How does a small protein grip a surface where charged side chains, which prefer water, lie right beside greasy ones? That was the problem posed by a site of helices and loops on methylated-DNA--[protein]-cysteine S-methyltransferase from Planctomycetota, a DNA repair protein. Every structure here was computed, and every effect on binding is an estimate that no experiment has checked.

Here is the target sequence: MGQRDNSANSNQQMSIFLTDLGWMGLTGNGNHVYRLTVGHSSDGEVRESICKQQATDHNPPPADADWFPNLRRRLQKYGQGEYVDFSDVQVAFSKLTAFQESVISATRAIEYGQTVSYGELAELAGYPRAARAVGTVMSSNPFPILIPCHRVVASGGKLGGYSAPQGISLKENLLAMEAEAVRG

And here is the starting design, a 90-residue minibinder: QRWTLAEAERRLRRAAEAAERGDEEEQRRILEELRENAGLPERQFGNLEELLSVFSTRGVPVNSRLGRFLLRILRVMVLNYILPAAERRQ

Modelled complex:
């Protein structure tokens, strides 16, 4: 799990691009992703989402540039229903507790087309009675798809919640897309 | 001293196999290689050791579904430390 550079965010770069899952916004610097926002109906919605997330008194958002073209292409292929593994992508968090780090690492280990329950994930992360707290970590995930929180479901196959625009509808779509791709 | 992710994965698997069979000397040797070549901070190294111990303390076979899942978690834990040391000194 990467640690975000604590320098000023003036180095931040932004890409806005269309996928079959809707518009996405990807911010970061170099090889480190600071945020991915997904499921928007327009590039304007992406800009608004990024502006809200930069709620402190900062400079205007950076200009749209294709600063991470390899990841953009992989996200576009993923949106087309292709198998793509994002576990190699470096994401940057400000600070994480040991619990949050363990939960995120376990979530990132869930393979394409697979799911685990909140309780199972808590157990795998080393905190077997913390399923509700796992849900809290998932609801604040700044890297949907890259940290595949959509693969964490309630017991009995129920979906639970999802933190992207479109909510549980997008989670359903991602799970169905992945399930279809892994069927031979 | 920089390893590819594949090279780190092979060492993590060997460490898990050593843990599974109780070979503490081999496990320790491989973990020291990871510390030196992957640049793990002390806290992260401790977390990795704790998770690796699951293969021995809970008797998880390396080639089981759970064992493969645990190996993927270990891979994620070392991902950000495989980068060259020069990139981290900024």
């Amino acid at each position: 799990m990467g640690q975000r550079d604590n320098s000023a965010n003036s180095n931040q770069q932004m890409s806005i691009f269309l996928t079959d899952l809707g518009w996405m916004g990807l911010t970061g610097n170099g090889n480190h992703v600071y945020r991915l926002t997904v499921g928007h109906s327009s590039d304007g919605e992406v800009r608004e989402s990024i502006c809200k997330q930069q709620a402190t008194d900062h400079n205007p958002p950076p200009a749209d540039a294709d600063w991470f073209p390899n990841l953009r292409r992989r996200l576009q292929k993923y949106g087309q229903g292709e198998y793509v593994d994002f576990s190699d992508v470096q994401v940057a968090f400000s600070k994480l507790t040991a619990f949050q780090e363990s939960v995120i690492s376990a979530t990132r280990a869930i393979e394409y087309g697979q799911t685990v329950s909140y309780g199972e994930l808590a157990e795998l992360a080393g905190y077997p009675r913390a399923a509700r707290a796992v849900g809290t970590v998932m609801s604040s995930n700044p890297f949907p798809i890259l940290i595949p929180c959509h693969r964490v479901v309630a017991s009995g196959g129920k979906l639970g919640g999802y933190s992207a625009p479109q909510g549980i509808s997008l989670k359903e779509n991602l799970l169905a897309m992945e399930a279809e791709a892994v069927r031979g | 001293q920089r390893w590819t992710l594949a090279e780190a994965e092979r060492r993590l698997r060997r460490a898990a196999e050593a843990a599974e069979r109780g070979d503490e000397e081999e496990q320790r040797r491989i973990l020291e290689e990871l510390r030196e070549n992957a640049g793990l901070p002390e806290r992260q190294f401790g977390n990795l050791e704790e998770l690796l111990s699951v293969f021995s303390t809970r008797g998880v076979p390396v080639n089981s579904r759970l064992g493969r899942f645990l190996l993927r978690i270990l891979r994620v834990m070392v991902l950000n430390y495989i980068l060259p040391a020069a990139e981290r000194r900024q």

Each step made one or more replacements in the template, meaning the best design so far, and was judged against it.

The first step was L66R, in binder helix 4. The starting design had no reliable placement on the target, so the leucine had no contacts to assign. The variant ranked better and became the template. Its arginine grazed target E123 and L124, and a positive charge near that glutamate plausibly helped to orient the binder.

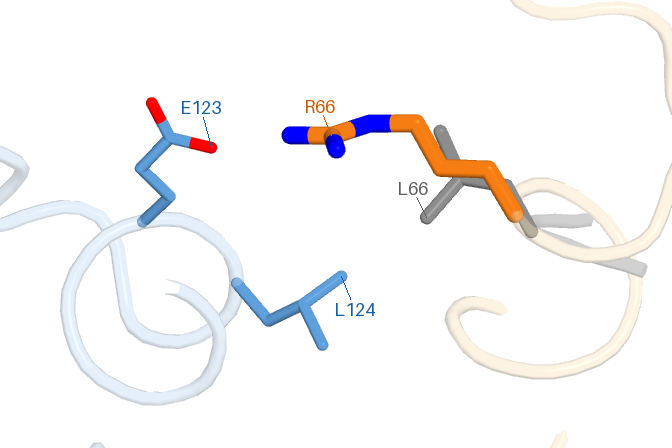
L66R beside target E123 and L124, with the old side chain gray, the new one orange and target residues blue. Only one of the repeated predictions is pictured each time, with dashes for its possible hydrogen bonds; some don't hold up in repeat predictions, and the text doesn't count them.

Next came Q44H, in helix 3, where the glutamine hydrogen-bonded to target E101. This underperformed in silico and was dropped. Histidine kept the bond and also rested against E101, while binder N80 gained a hydrogen bond to target R108, so the contacts did not explain the loss.

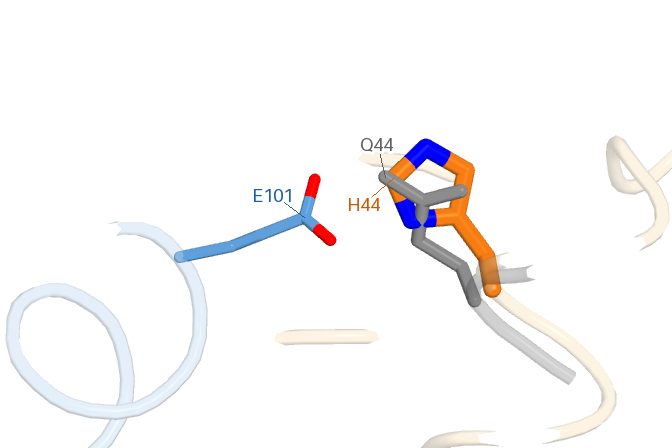
Q44H beside target E101.

L79K+P84N changed a helix 4 leucine that lay against target D88 and a loop proline that touched target Q90. The pair ranked far worse and was set aside. The binder no longer had a dependable placement. Lost packing or a floppier loop could have been responsible, but neither replacement was tried alone.

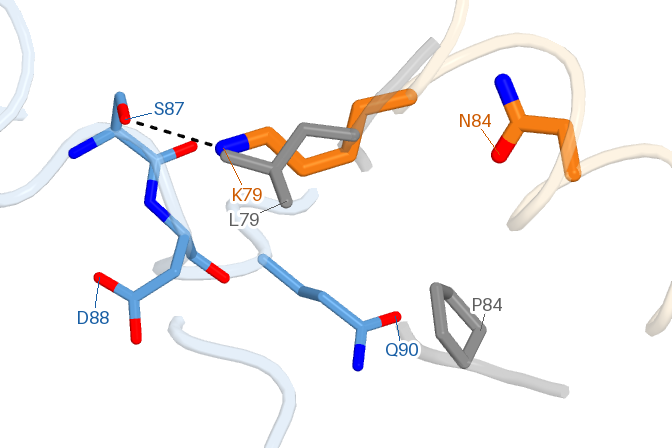
L79K+P84N with target S87, D88 and Q90.

R72D reversed a charge in helix 4. The arginine had lain against target A109 and E111, hydrogen-bonding to the backbone of the former and forming a salt bridge with the latter. The variant underperformed heavily in silico, leaving the template unchanged. No convincing bound arrangement emerged, probably because aspartate could not donate that hydrogen bond and would repel E111.

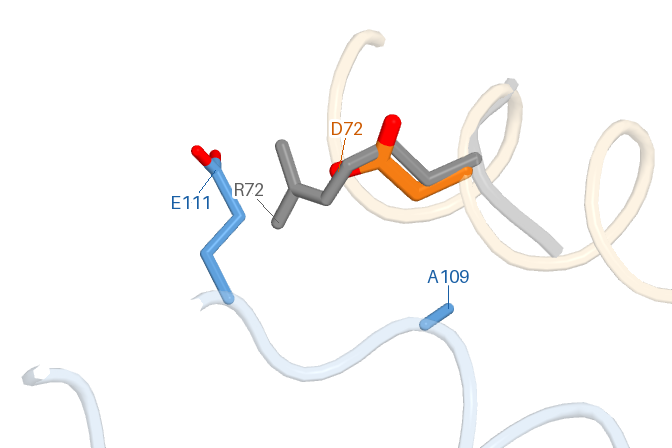
R72D laid onto the earlier design's pose, with target A109 and E111.

In E24A+R43Q, the helix 2 glutamate had no consistent target contact, whereas the helix 3 arginine hydrogen-bonded to the backbone of target L96 and paired with target E101. The result ranked far worse and was discarded. Its position on the target became uncertain. Losing the arginine's contacts seemed the likelier cause, although the step did not isolate it.

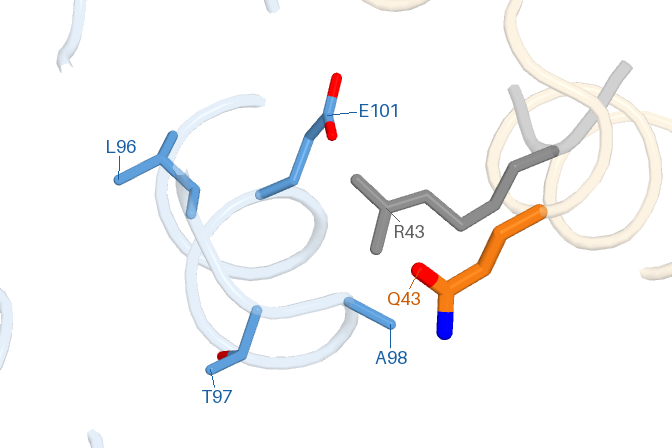
R43Q with target L96, T97, A98 and E101.

E50R replaced a helix 3 glutamate that had no lasting partner on the target. It outperformed the template in silico by a wide margin and was carried forward. The arginine hydrogen-bonded to target Y127. Nearby, binder Q44 gained a hydrogen bond to target S105, and binder N47 engaged target A98. Either the new contacts or the removal of a negative charge facing an acidic site could have accounted for this.

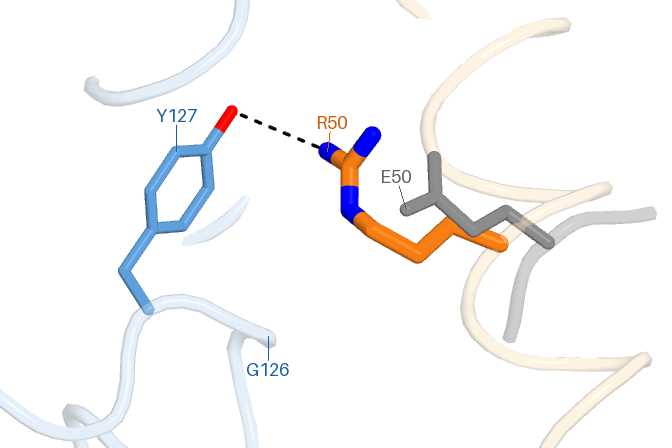
E50R with target G126 and Y127.

Then came Q44H+V60I. The glutamine now touched target E101 and bonded to S105, while the valine, in a loop, made no regular contact. Together they ranked better, and both entered the template. Histidine hydrogen-bonded to E101, and isoleucine brushed target L124. Binder N47 gained hydrogen bonds to target E101 and S102, and binder R66 a salt bridge to target E120. Since Q44H alone had hurt earlier, the isoleucine or the changed background may have made the difference.

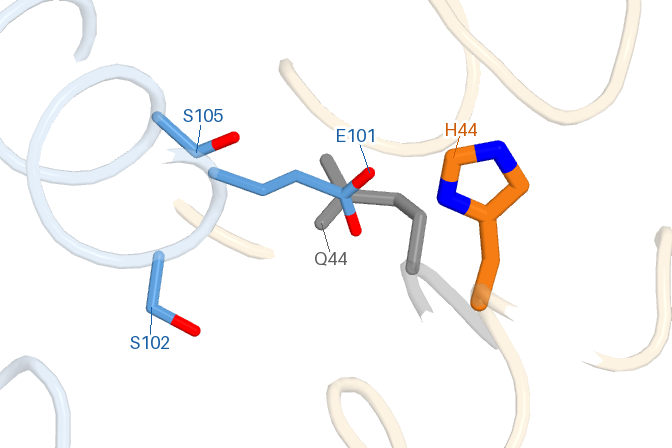
Q44H with target E101, S102 and S105.

V54I enlarged a helix 3 residue that only skimmed target E123, L124 and G126. The ranking hardly moved, so valine stayed. Isoleucine skimmed the same residues, suggesting that an extra carbon found little to fill there.

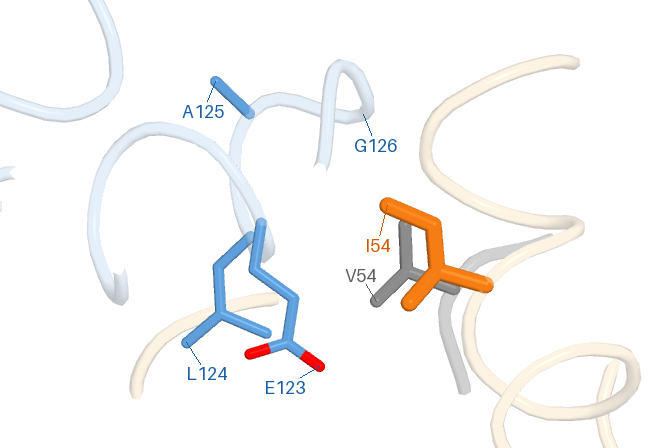
V54I with target E123, L124, A125 and G126.

I60W+N80L altered the loop isoleucine near target L124 and a helix 4 asparagine that hydrogen-bonded to target R108 and the backbone of S87. This combination underperformed in silico and was not kept. Tryptophan settled against target E123 and L124, and leucine against R108, but the asparagine's bonds were gone, as was the bridge from binder R66 to target E120. The added packing apparently did not repay those polar losses, though either replacement could have been at fault.

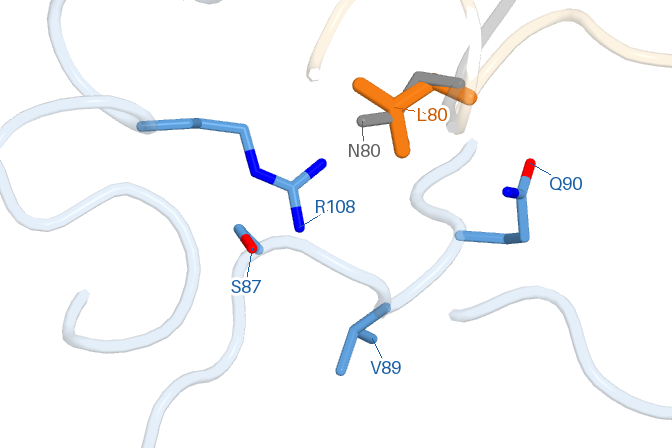
N80L with target S87, V89, Q90 and R108.

With H44E, the residue in question was the histidine that touched and hydrogen-bonded to target E101. The variant ranked about level, and the template held. Glutamate still lay against E101, now placing like charges close together. Binder R43 picked up contacts with target L96 and A98, which may have offset the repulsion.

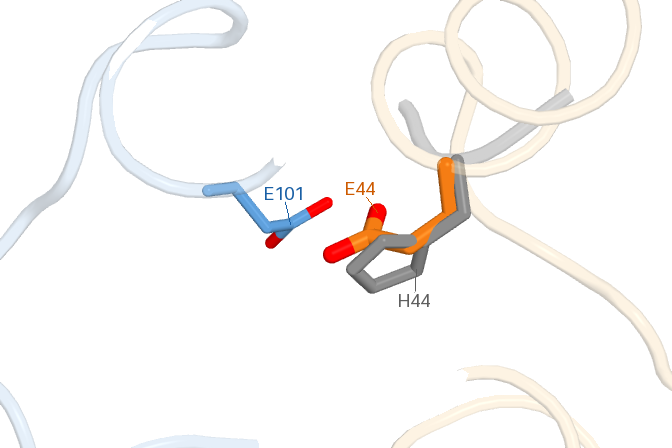
H44E beside target E101.

I60M exchanged the loop isoleucine, in light contact with target L124, for an unbranched side chain. It ranked worse, and isoleucine remained. Methionine touched L124 just as lightly, so the contacts offered no explanation. Perhaps the stiffer isoleucine held the loop's shape better.

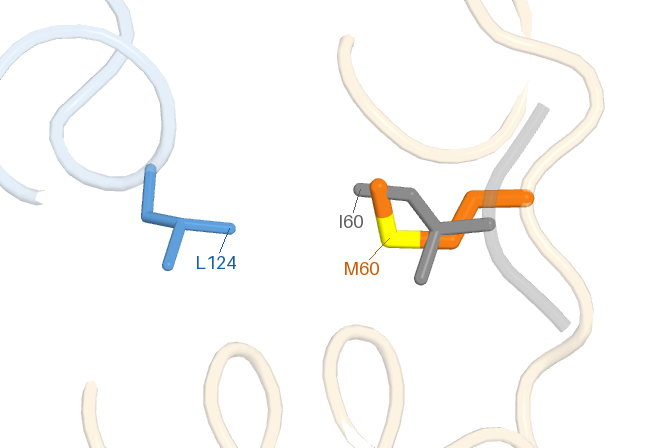
I60M beside target L124.

F69A removed a helix 4 ring that nestled among target A109, I110, L121 and L124. The design ranked far worse and was dropped. Of those residues, alanine reached only L124, and binder R58 lost its salt bridge to target E123. Most likely, a methyl group left too much of this hydrophobic patch uncovered.

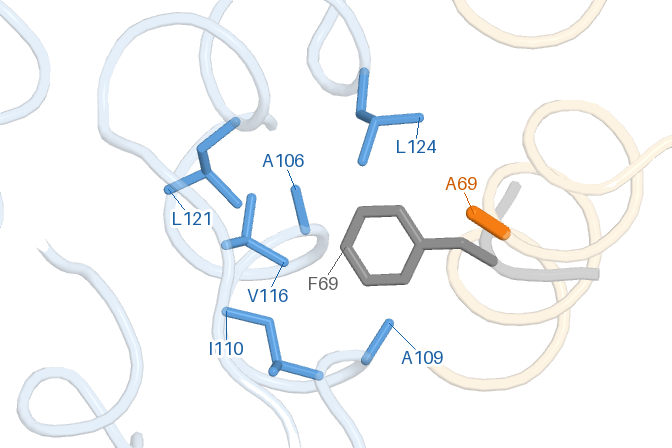
F69A with target A109, I110, L121, L124 and their neighbors.

R50I replaced the arginine that lay across target G126 and Y127 and hydrogen-bonded to the tyrosine. The two designs performed about equally in silico, so arginine stayed. Isoleucine kept only the G126 contact. By inference, the large gain from E50R owed more to removing glutamate than to bonding with Y127.

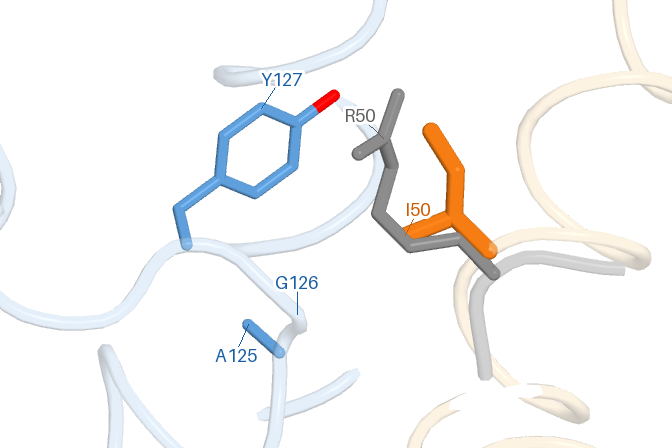
R50I with target A125, G126 and Y127.

R66K+Y81K put two lysines into helix 4. The arginine had formed salt bridges with target E120 and E123 and touched L124, while the tyrosine had leaned on target E101. The ranking was essentially unchanged, and neither was adopted. Binder K66 only just reached those glutamates, whereas K81 formed a salt bridge with E101, which lost its hydrogen bonds to binder H44 and N47. Gains and losses may have canceled.

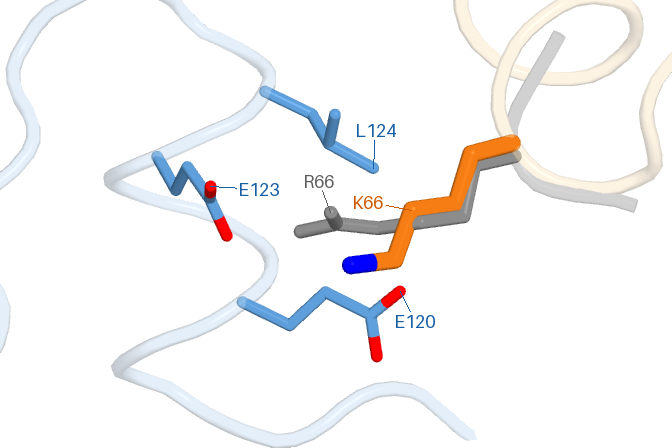
R66K with target E120, E123 and L124.

F69R returned to the phenylalanine seated on target A109, I110, L121 and L124. It underperformed in silico, and the ring was retained. Like alanine, arginine held on to L124 alone, suggesting that the patch called for nonpolar bulk, which a long charged chain supplied poorly.

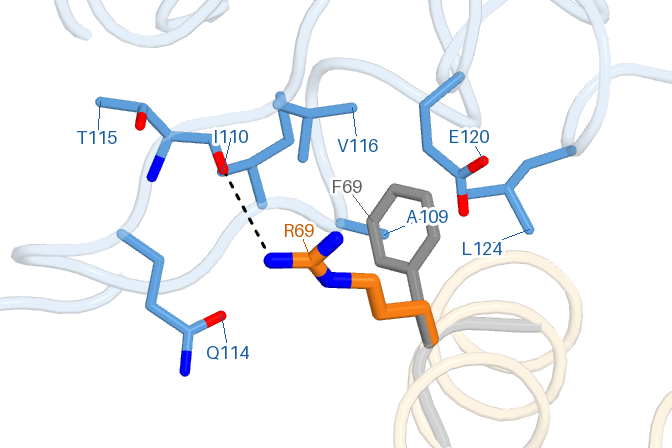
F69R with target A109, I110, V116, L124 and their neighbors.

I82G removed the side chain from a loop position with no persistent target contact. This variant outperformed the template in silico and took its place. Glycine made no persistent contact either. Binder R50 gained a hydrogen bond to the backbone of target G126, and binder M77 met target E101, while bonds to target S102 and Q90 disappeared. A freer backbone may have let the helices settle, but the contacts gave no direct explanation.

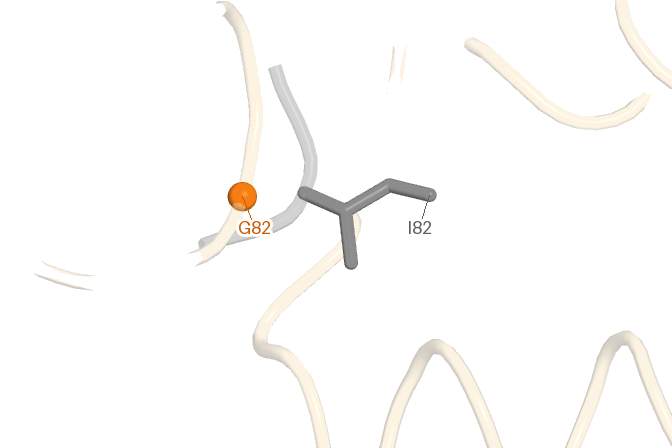
I82G, with no target residue close enough to be drawn.

That design, carrying Q44H+E50R+V60I+L66R+I82G, was the best of the series. It ranked far better than the start, and its interface was predicted with confidence.

Here is its sequence: QRWTLAEAERRLRRAAEAAERGDEEEQRRILEELRENAGLPERHFGNLERLLSVFSTRGIPVNSRRGRFLLRILRVMVLNYGLPAAERRQ

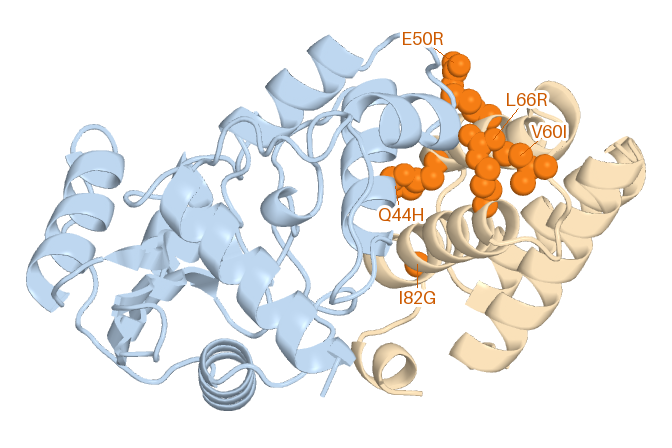
The whole final complex, with the target pale blue, the binder pale orange and side chains that differ from the start as orange spheres.

So what did this target want? The predictions favored a hydrophobic center with a polar rim, presented mainly by binder helices 3 and 4. At the center, the large nonpolar ring of binder F69 covered target A109, I110, L121 and L124. Binder L51, L70, I73 and V76 added packing, although they were never varied. At the rim, binder R58, R66 and R72 set long, positive side chains against target glutamates, and binder N47 and N80 supplied hydrogen bonds.

Elsewhere on the binder, the models accepted arginine or isoleucine at 50 and histidine or glutamate at 44, and preferred isoleucine to methionine at 60 and glycine to isoleucine at 82. They argued for caution with the paired replacements that removed R43, L79 or N80. Above all, predicted binding was best served by keeping acidic side chains away from positions 50 and 72, and by neither shrinking nor charging position 69.